# Shaping a nanobody against human ELP6

How does a binder grip a surface where acidic, basic and neutral polar side chains crowd around a few hydrophobic ones? Polar groups give up water only at a cost, and a charge that suits one neighbour may repel the next. This is the problem at a site formed by helices, strands and loops on human Elongator complex protein 6 (ELP6). Every structure and every effect on binding here comes from computation, not experiment.

The target sequence: MFVELNNLLNTTPDRAEQGKLTLLCDAKTDGSFLVHHFLSFYLKANCKVCFVALIQSFSHYSIVGQKLGVSLTMARERGQLVFLEGLKSAVDVVFQAQKEPHPLQFLREANAGNLKPLFEFVREALKPVDSGEARWTYPVLLVDDLSVLLSLGMGAVAVLDFIHYCRATVCWELKGNMVVLVHDSGDAEDEENDILLNGLSHQSHLILRAEGLATGFCRDVHGQLRILWRRPSQPAVHRDQSFTYQYKIQDKSVSFFAKGMSPAVL

The starting nanobody: QVQLVESGGGLVQAGGSLRLSCAASGRTFSSYAMAWFRRAPGKEREFVAAISRSGGWTFYTDSVKGRFTISRDHAKNTVSLQMNSLRPEDTAVYYCAADTSGFYLVEPDEYDYWGQGTRVTVSA

Structure prediction before any mutation:
């Protein structure tokens, strides 16, 4: 986990709020460092983690996790981490001669498949275990990333419905947390991307948006992070707060700077 | 660089309707999420409605939900606010605003571009 990001979010693994959806998004840059942050954060918080990885391999997250002080291999072996590897499973699901039920069976469907099997997988992975009572602090669902579902022909409404069911189960019923990544295409004609982003924003407690700089990358600043605090379950009383920082990604850390306070100026 | 110009304000009786329009100049209109805010006398600007970059997502403050409809026209570079069943409490200066984030925001500080405003007065 990135300590400086925890400082900006005023949180630590032992005092994180529960029952919340966090939206991670990026525009014209790679925001995946945020996924690695939350994965390591919740593993260190002793949470039960269900991780739906639709693009990257287990090895990819394991290598980065080691740099952030977690062993994904050990977490999986002890039953803390349930990992669904979409790319590897896609080969098996698409070329399967027999049509067996699978959490990713929507990959076989031509017309935006049914996400109910994936939801059932998540629910089963995170439901309480009687013999394991109080072993894990709370359940967490991570999804990297929901934009893949749109690329596969799912409608934004179907993805929003899936997230709504997950939130009702994981956040409300089980008092756990959710973290999802969505890529912002930046294309006004990409209506499904636009609907998904805004629909998730409405449901989210916290939005972290990584943006490319208007002038492009430089050696000392890699992008801009916007932090938007939301209270979607509260009345229409205005409580939203937004903060913007520039950031620099390093091998094992991320440095953050107030806007206009770059290292090159200091 | 976008300029926003509101029109369509005026005096209307309670229960009446009014349609506001916001004309945008500049070639980046399609890149912006658009919103309407209002300022009643002696109050701060408050959020009214927003429309996403594509027009596929809309959001309304609770007090106007079901009465107001936001829409956009990419060919004409305009955003409109259709206001039905108007109440005296809707009396305000209405402002059009734009932001480059691509999704709706409810905080005035999040919007970089503002119109001059158009006055709406709803008489009893």
């Amino acid at each position: 986990m990135f300590v400086e990001l925890n400082n900006l979010l005023n949180t630590t693994p032992d005092r994180a709020e529960q029952g919340k959806l966090t939206l991670l998004c990026d525009a014209k840059t790679d925001g995946s460092f945020l996924v690695h942050h939350f994965l390591s954060f919740y593993l260190k918080a002793n949470c039960k983690v269900c991780f739906v990885a639709l693009i990257q391999s287990f090895s990819h997250y394991s290598i980065v996790g080691q740099k952030l002080g977690v062993s994904l291999t050990m977490a999986r072996e002890r039953g803390q981490l349930v990992f669904l590897e979409g790319l590897k499973s896609a080969v098996d699901v698409v070329f399967q001669a027999q049509k067996e039920p699978h959490p990713l069976q929507f990959l076989r469907e031509a017309n935006a498949g049914n996400l109910k099997p994936l939801f059932e997988f998540v629910r089963e992975a995170l439901k309480p275990v009687d013999s394991g009572e109080a072993r894990w602090t709370y359940p967490v669902l991570l999804v990297d990333d929901l934009s893949v579902l749109l690329s596969l022909g799912m409608g934004a409404v179907a993805v929003l419905d899936f997230i709504h069911y997950c939130r009702a189960t994981v956040c409300w019923e089980l008092k756990g947390n959710m973290v999802v990544l969505v890529h912002d295409s930046g294309d006004a004609e990409d209506e499904e991307n636009d609907i998904l982003l805004n629909g998730l924003s409405h449901q989210s407690h916290l939005i972290l948006r990584a943006e490319g700089l208007a002038t492009g990358f430089c050696r000392d600043v890699h992008g801009q992070l916007r932090i938007l605090w939301r209270r979607p379950s509260q009345p229409a009383v205005h409580r939203d707060q937004s903060f913007t920082y520039q950031y620099k990604i390093q091998d094992k850390s991320v440095s953050f700077f107030a806007k206009g306070m770059s290292p090159a100026v200091l | 660089q976008v300029q926003l110009v509101e029109s369509g304000g005026g005096l209307v009786q309670a229960g009446g309707s009014l349609r506001l329009s916001c004309a945008a100049s500049g070639r980046t209109f399609s890149s912006y999420a658009m919103a309407w805010f209002r300022r009643a006398p002696g109050k701060e600007r408050e959020f009214v409605a927003a429309i996403s970059r594509s027009g596929g997502w809309t959001f309304y403050t609770d007090s106007v939900k079901g009465r107001f409809t936001i829409s956009r026209d990419h060919a004409k570079n305009t955003v409109s606010l259709q206001m039905n069943s108007l109440r005296p409490e809707d009396t305000a200066v209405y402002y059009c605003a734009a932001d480059t984030s691509g999704f709706y925001l409810v905080e005035p500080d999040e919007y970089d571009y503002w119109g001059q405003g158009t006055r709406v007065t709803v008489s009893a």

Residues are numbered sequentially along each chain, not by an antibody scheme. The starting nanobody, which has no reliably predicted binding position, is the first working design against which swaps are judged.

## Round 1: G56D + W57Y

What happens when the binder's CDR2 loop gains an acid and a smaller aromatic ring? The variant ranks just as poorly as the start. Neither docks convincingly, so there are no contacts to compare, and the swaps are dropped.

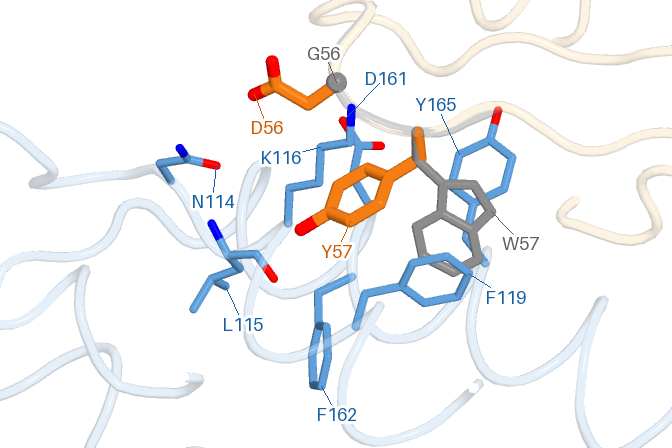
G56D and W57Y near target K116, F119 and Y165, with the old binder laid onto the new pose, old side chains gray, new ones orange and target residues blue. Throughout, dashed lines are the polar contacts of just the one model drawn; some don't hold up in repeat predictions, and the text doesn't count them.

## Round 2: F59Y + E107Q

Does adding a hydroxyl in CDR2 while neutralizing an acid in CDR3 matter? The ranking stays equally poor. The nanobody still has no dependable placement, and the start remains the working design.

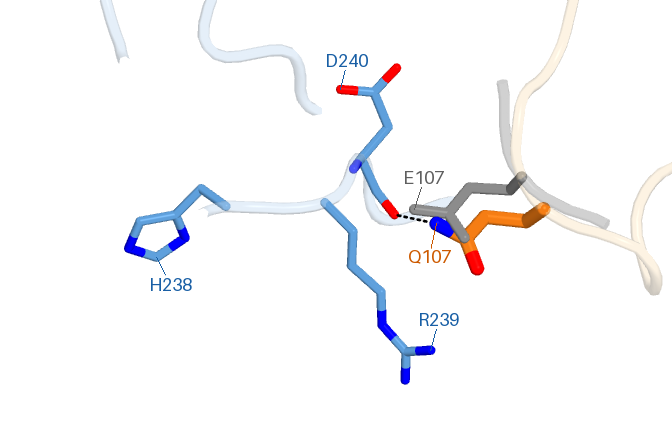
E107Q with target H238, R239 and D240.

## Round 3: S31R + W57Y

What if the CDR2 tyrosine comes with an arginine in CDR1? This pair ranks far better and is carried forward.

A defined pose appears, with binder Y57 lying against target N198 and G199. Glycine leaves a helix's backbone exposed, offering a plausible seat for a flat ring. Binder R31 sits near the similarly charged target K28, a contact that does not explain the gain. Neither swap can take sole credit: Y57 is also present in round 1, so either R31 helps here or D56 interferes there, or both.

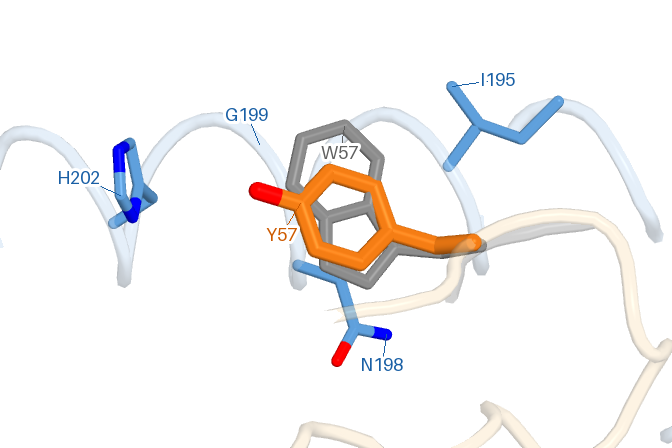
W57Y with target I195, N198, G199 and H202.

## Round 4: R27F + R31K + Y57S

How do phenylalanine and lysine in CDR1 fare alongside serine at 57? They underperform badly in silico and are discarded. The predicted pose dissolves. Serine cannot cover target N198 and G199 as a ring does, which is a likely cause, though the CDR1 swaps may contribute.

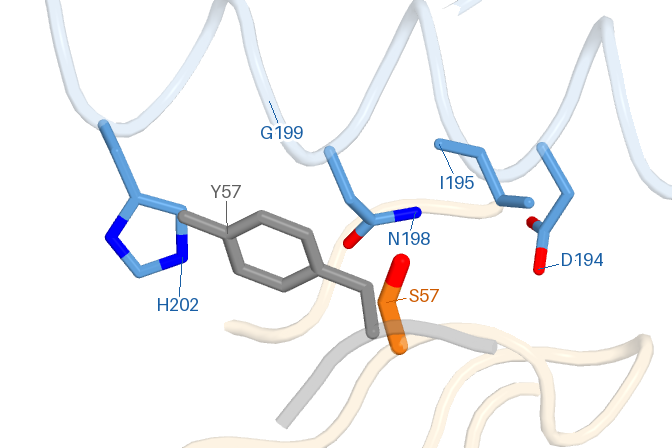
Y57S with target D194, N198 and G199.

## Round 5: Y57I

What does isoleucine do in place of the CDR2 tyrosine? It is expected to reduce affinity sharply, so Y57 stays. This swap alone erases the reliable pose. Hydrophobicity is apparently insufficient at target N198 and G199, where a branched chain probably fits less well than a flat face.

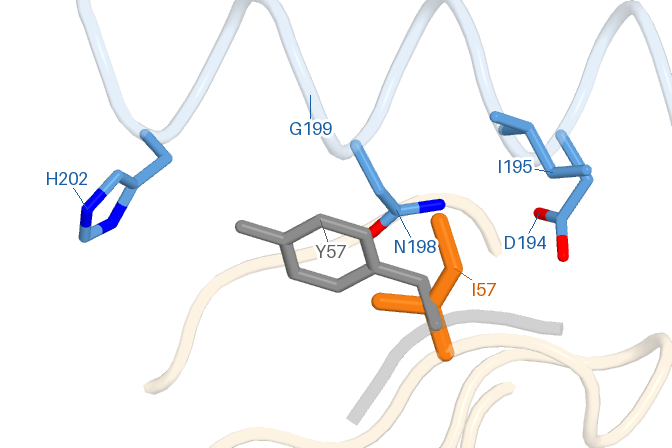
Y57I with target I195, N198 and G199.

## Round 6: S52T + Y57S + L105I

And if serine at 57 accompanies two conservative swaps in CDR2 and CDR3? The result is far inferior by the score and is set aside.

In the working design, binder S52 hydrogen-bonds to target D194, while binder L105 grazes target R226 and L228. The variant has no trustworthy placement. Branching near the backbone could disturb either position, but the missing ring at 57 may be explanation enough.

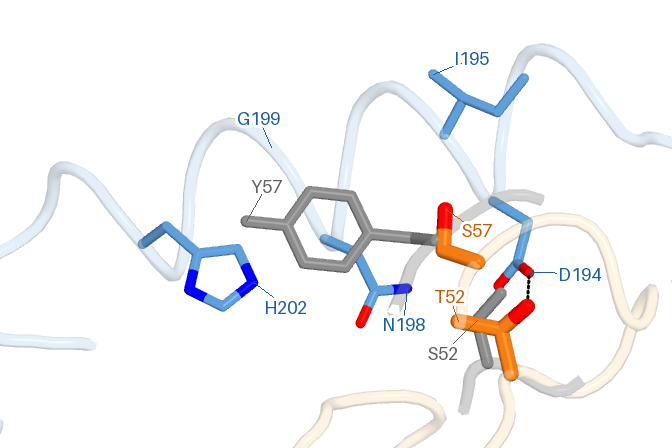
S52T and Y57S with target D194, N198 and G199.

## Round 7: R27F + L105M

What comes of phenylalanine in CDR1 plus methionine in CDR3? The pair ranks slightly better and joins the working design.

Position 27 has no lasting target contact before or after. Binder M105 settles against target L228, which leucine only brushed, and binder E107 gains contact with target R239. Methionine's longer, flexible chain may reach the strand more easily, although the small gain cannot be assigned to one swap.

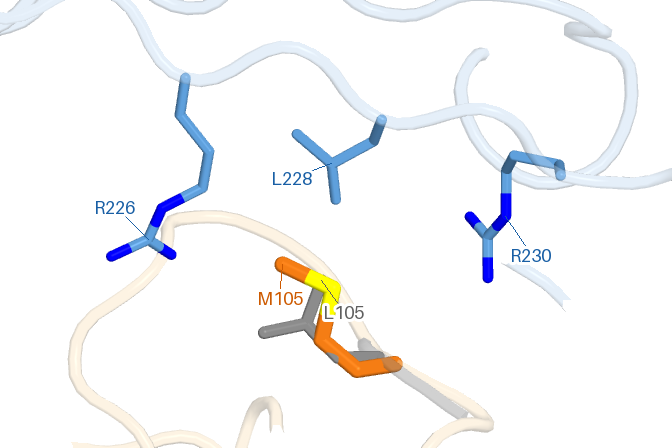
L105M with target R226, L228 and R230.

## Round 8: F27R + Y57T + M105L

What if those two swaps are reversed and threonine takes position 57? Predicted affinity falls steeply, and the working design stands. This variant is simply the round 3 design with Y57T, so its failure to dock points to threonine. Like isoleucine, a small hydroxyl-bearing chain seems unable to replace the ring over target N198 and G199.

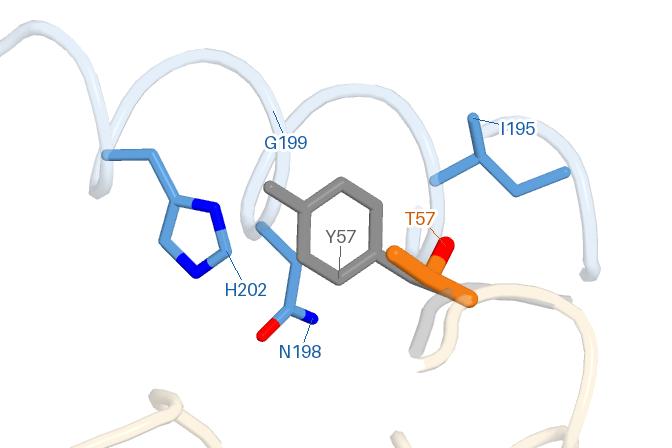
Y57T with target N198, G199 and H202.

## Round 9: Y57H + F103Q

How do histidine in CDR2 and glutamine in CDR3 compare with the aromatics they replace? They rank far worse and are not kept.

Binder F103 had rested among target L197, N198, S201, I207 and R209, and now no credible pose remains. Glutamine probably suits that partly hydrophobic patch poorly, while histidine offers a smaller, more polar ring at 57. Their effects cannot be separated.

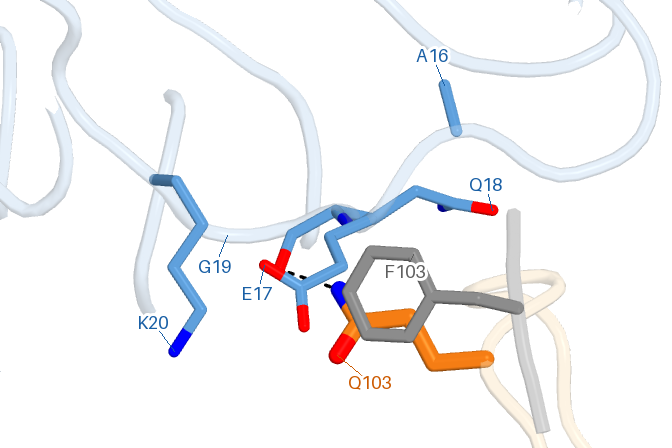
F103Q near target E17, Q18 and K20, with the old binder laid onto the new pose.

## Round 10: K65E + E107S

What follows from reversing a framework charge and removing a CDR3 acid? The combination is expected to enhance affinity, and both swaps are kept.

Binder E107 had pressed against target R239 and D240, hydrogen-bonding to the D240 backbone but also bringing two negative charges together. S107 only skims D240. Relief from repulsion plausibly outweighs the lost bond, although neutralizing this position does not rescue the undocked design in round 2. Position 65 makes no persistent contact in either form, but an indirect contribution remains possible.

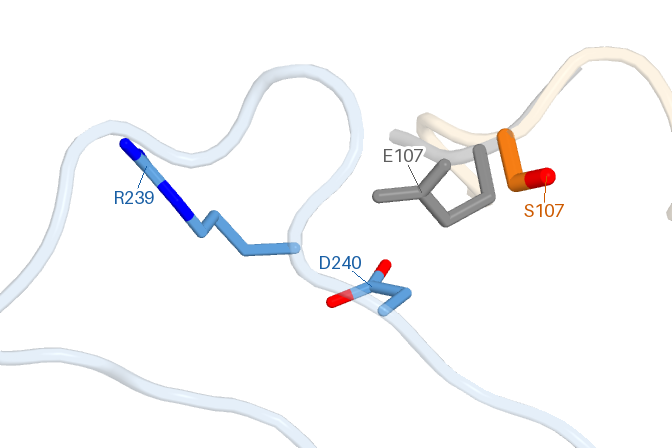
E107S with target R239 and D240.

## Round 11: F103Y

What does one added hydroxyl on this CDR3 ring do? It makes the design far inferior by the score, so F103 stays.

Tyrosine retains contact with target N198, S201 and R209 but loses the hydrophobic I207 and L228. The backbone of binder G102 also loses its hydrogen bond to N198. Binder Y104 gains hydrogen bonds to target R230 and the H202 backbone, without making up the difference. The hydroxyl probably forces the ring into a different seat, shifting the loop around it.

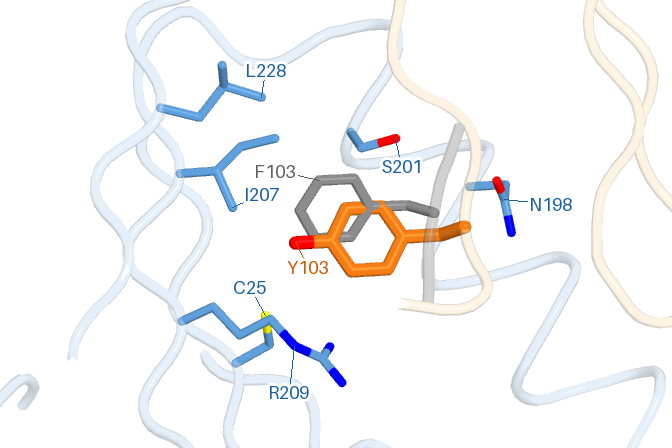
F103Y with target N198, I207, R209 and L228.

## Round 12: A33V + T100Y + V106T

How does the design respond to extra bulk in CDR1 and CDR3, plus a polar residue at 106? It underperforms heavily in silico, and all three swaps are dropped.

Binder A33 had no stable target contact, T100 lightly touched target R209, and V106 grazed target V237, H238 and D240. Such slight contacts do not explain why the pose disappears. The larger side chains might crowd the binder's own loops.

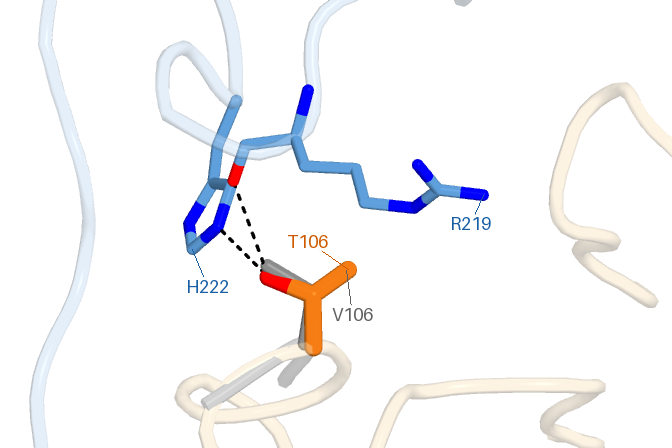
V106T near target R219 and H222, with the old binder laid onto the new pose.

## Round 13: F103Y + V106T

What about pairing tyrosine at 103 with threonine at 106? This ranks worse than the working design and is left behind.

Binder Y103 contacts target C25, L197, S201 and I207 and hydrogen-bonds to R209, but gives up N198 and L228. Binder T106 remains peripheral. New hydrogen bonds link binder Y104 to target R230 and the binder R45 backbone to target R239. As in round 11, added polar contacts seem not to repay a reseated ring.

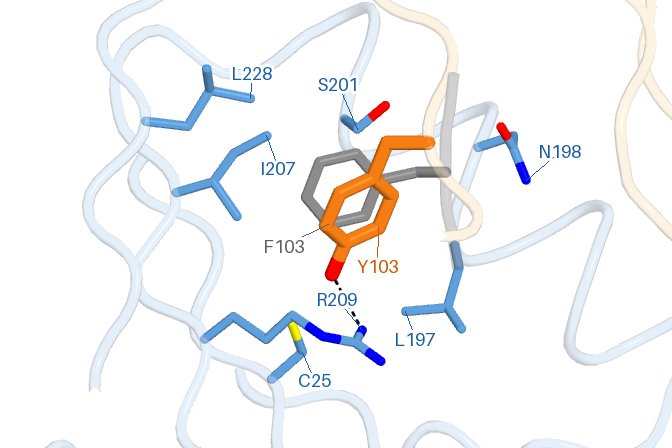
F103Y with target C25, L197, I207 and R209.

## Round 14: F27R + A33I + V106T

Where do arginine and isoleucine in CDR1 lead when combined with threonine at 106? They are expected to reduce affinity greatly and are rejected. The pose is lost even though the replaced residues had little or no target contact. Both this round and round 12 enlarge A33, whereas V106T still permits docking in round 13. That casts suspicion on bulk at 33 without isolating it.

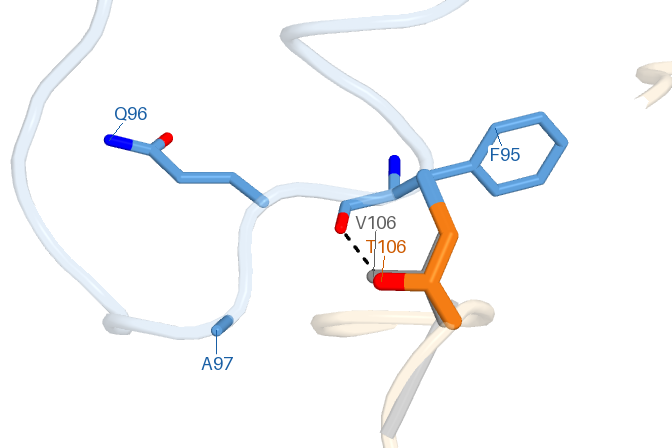
V106T near target F95, Q96 and A97, with the old binder laid onto the new pose.

## What ELP6 asks of a binder

The best design is that of round 10, carrying R27F + S31R + W57Y + K65E + L105M + E107S. It ranks far better than the start, and its interface is predicted with moderate confidence.

Its sequence: QVQLVESGGGLVQAGGSLRLSCAASGFTFSRYAMAWFRRAPGKEREFVAAISRSGGYTFYTDSVEGRFTISRDHAKNTVSLQMNSLRPEDTAVYYCAADTSGFYMVSPDEYDYWGQGTRVTVSA

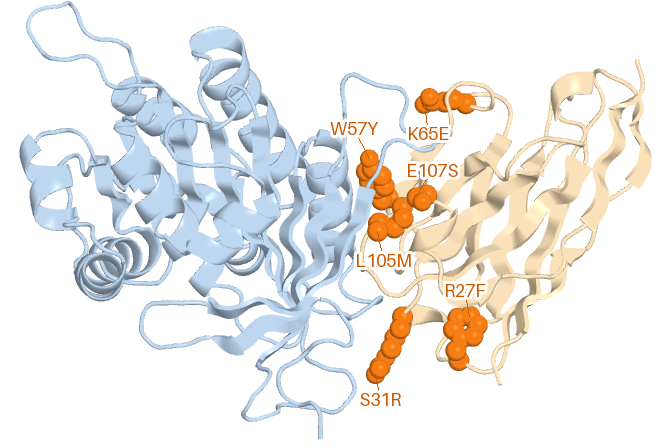
The final complex, with the target pale blue, the binder pale orange and side chains that differ from the start as orange spheres.

The predictions favor two aromatic anchors: binder Y57 over target N198 and G199, and binder F103, without a hydroxyl, beside target I207, R209 and L228. A flexible hydrophobic residue at 105 and a small neutral one at 107 also appear suitable, though each arrives with a second swap.

Polar contacts surround these anchors in the model. Binder S52 and S54 hydrogen-bond to target D194, and binder R53 forms salt bridges with target D184 and D194. The CDR3 backbone bonds to target N198, R209 and R230, while binder F59 and Y104 lean on target H202. None of these contacts is tested alone.

The predictions argue against small or aliphatic residues at 57 and polar groups at 103 and, more tentatively, against bulk at 33 or an acid facing target D240. On this polar surface, they favor well-seated rings over extra hydrogen bonds.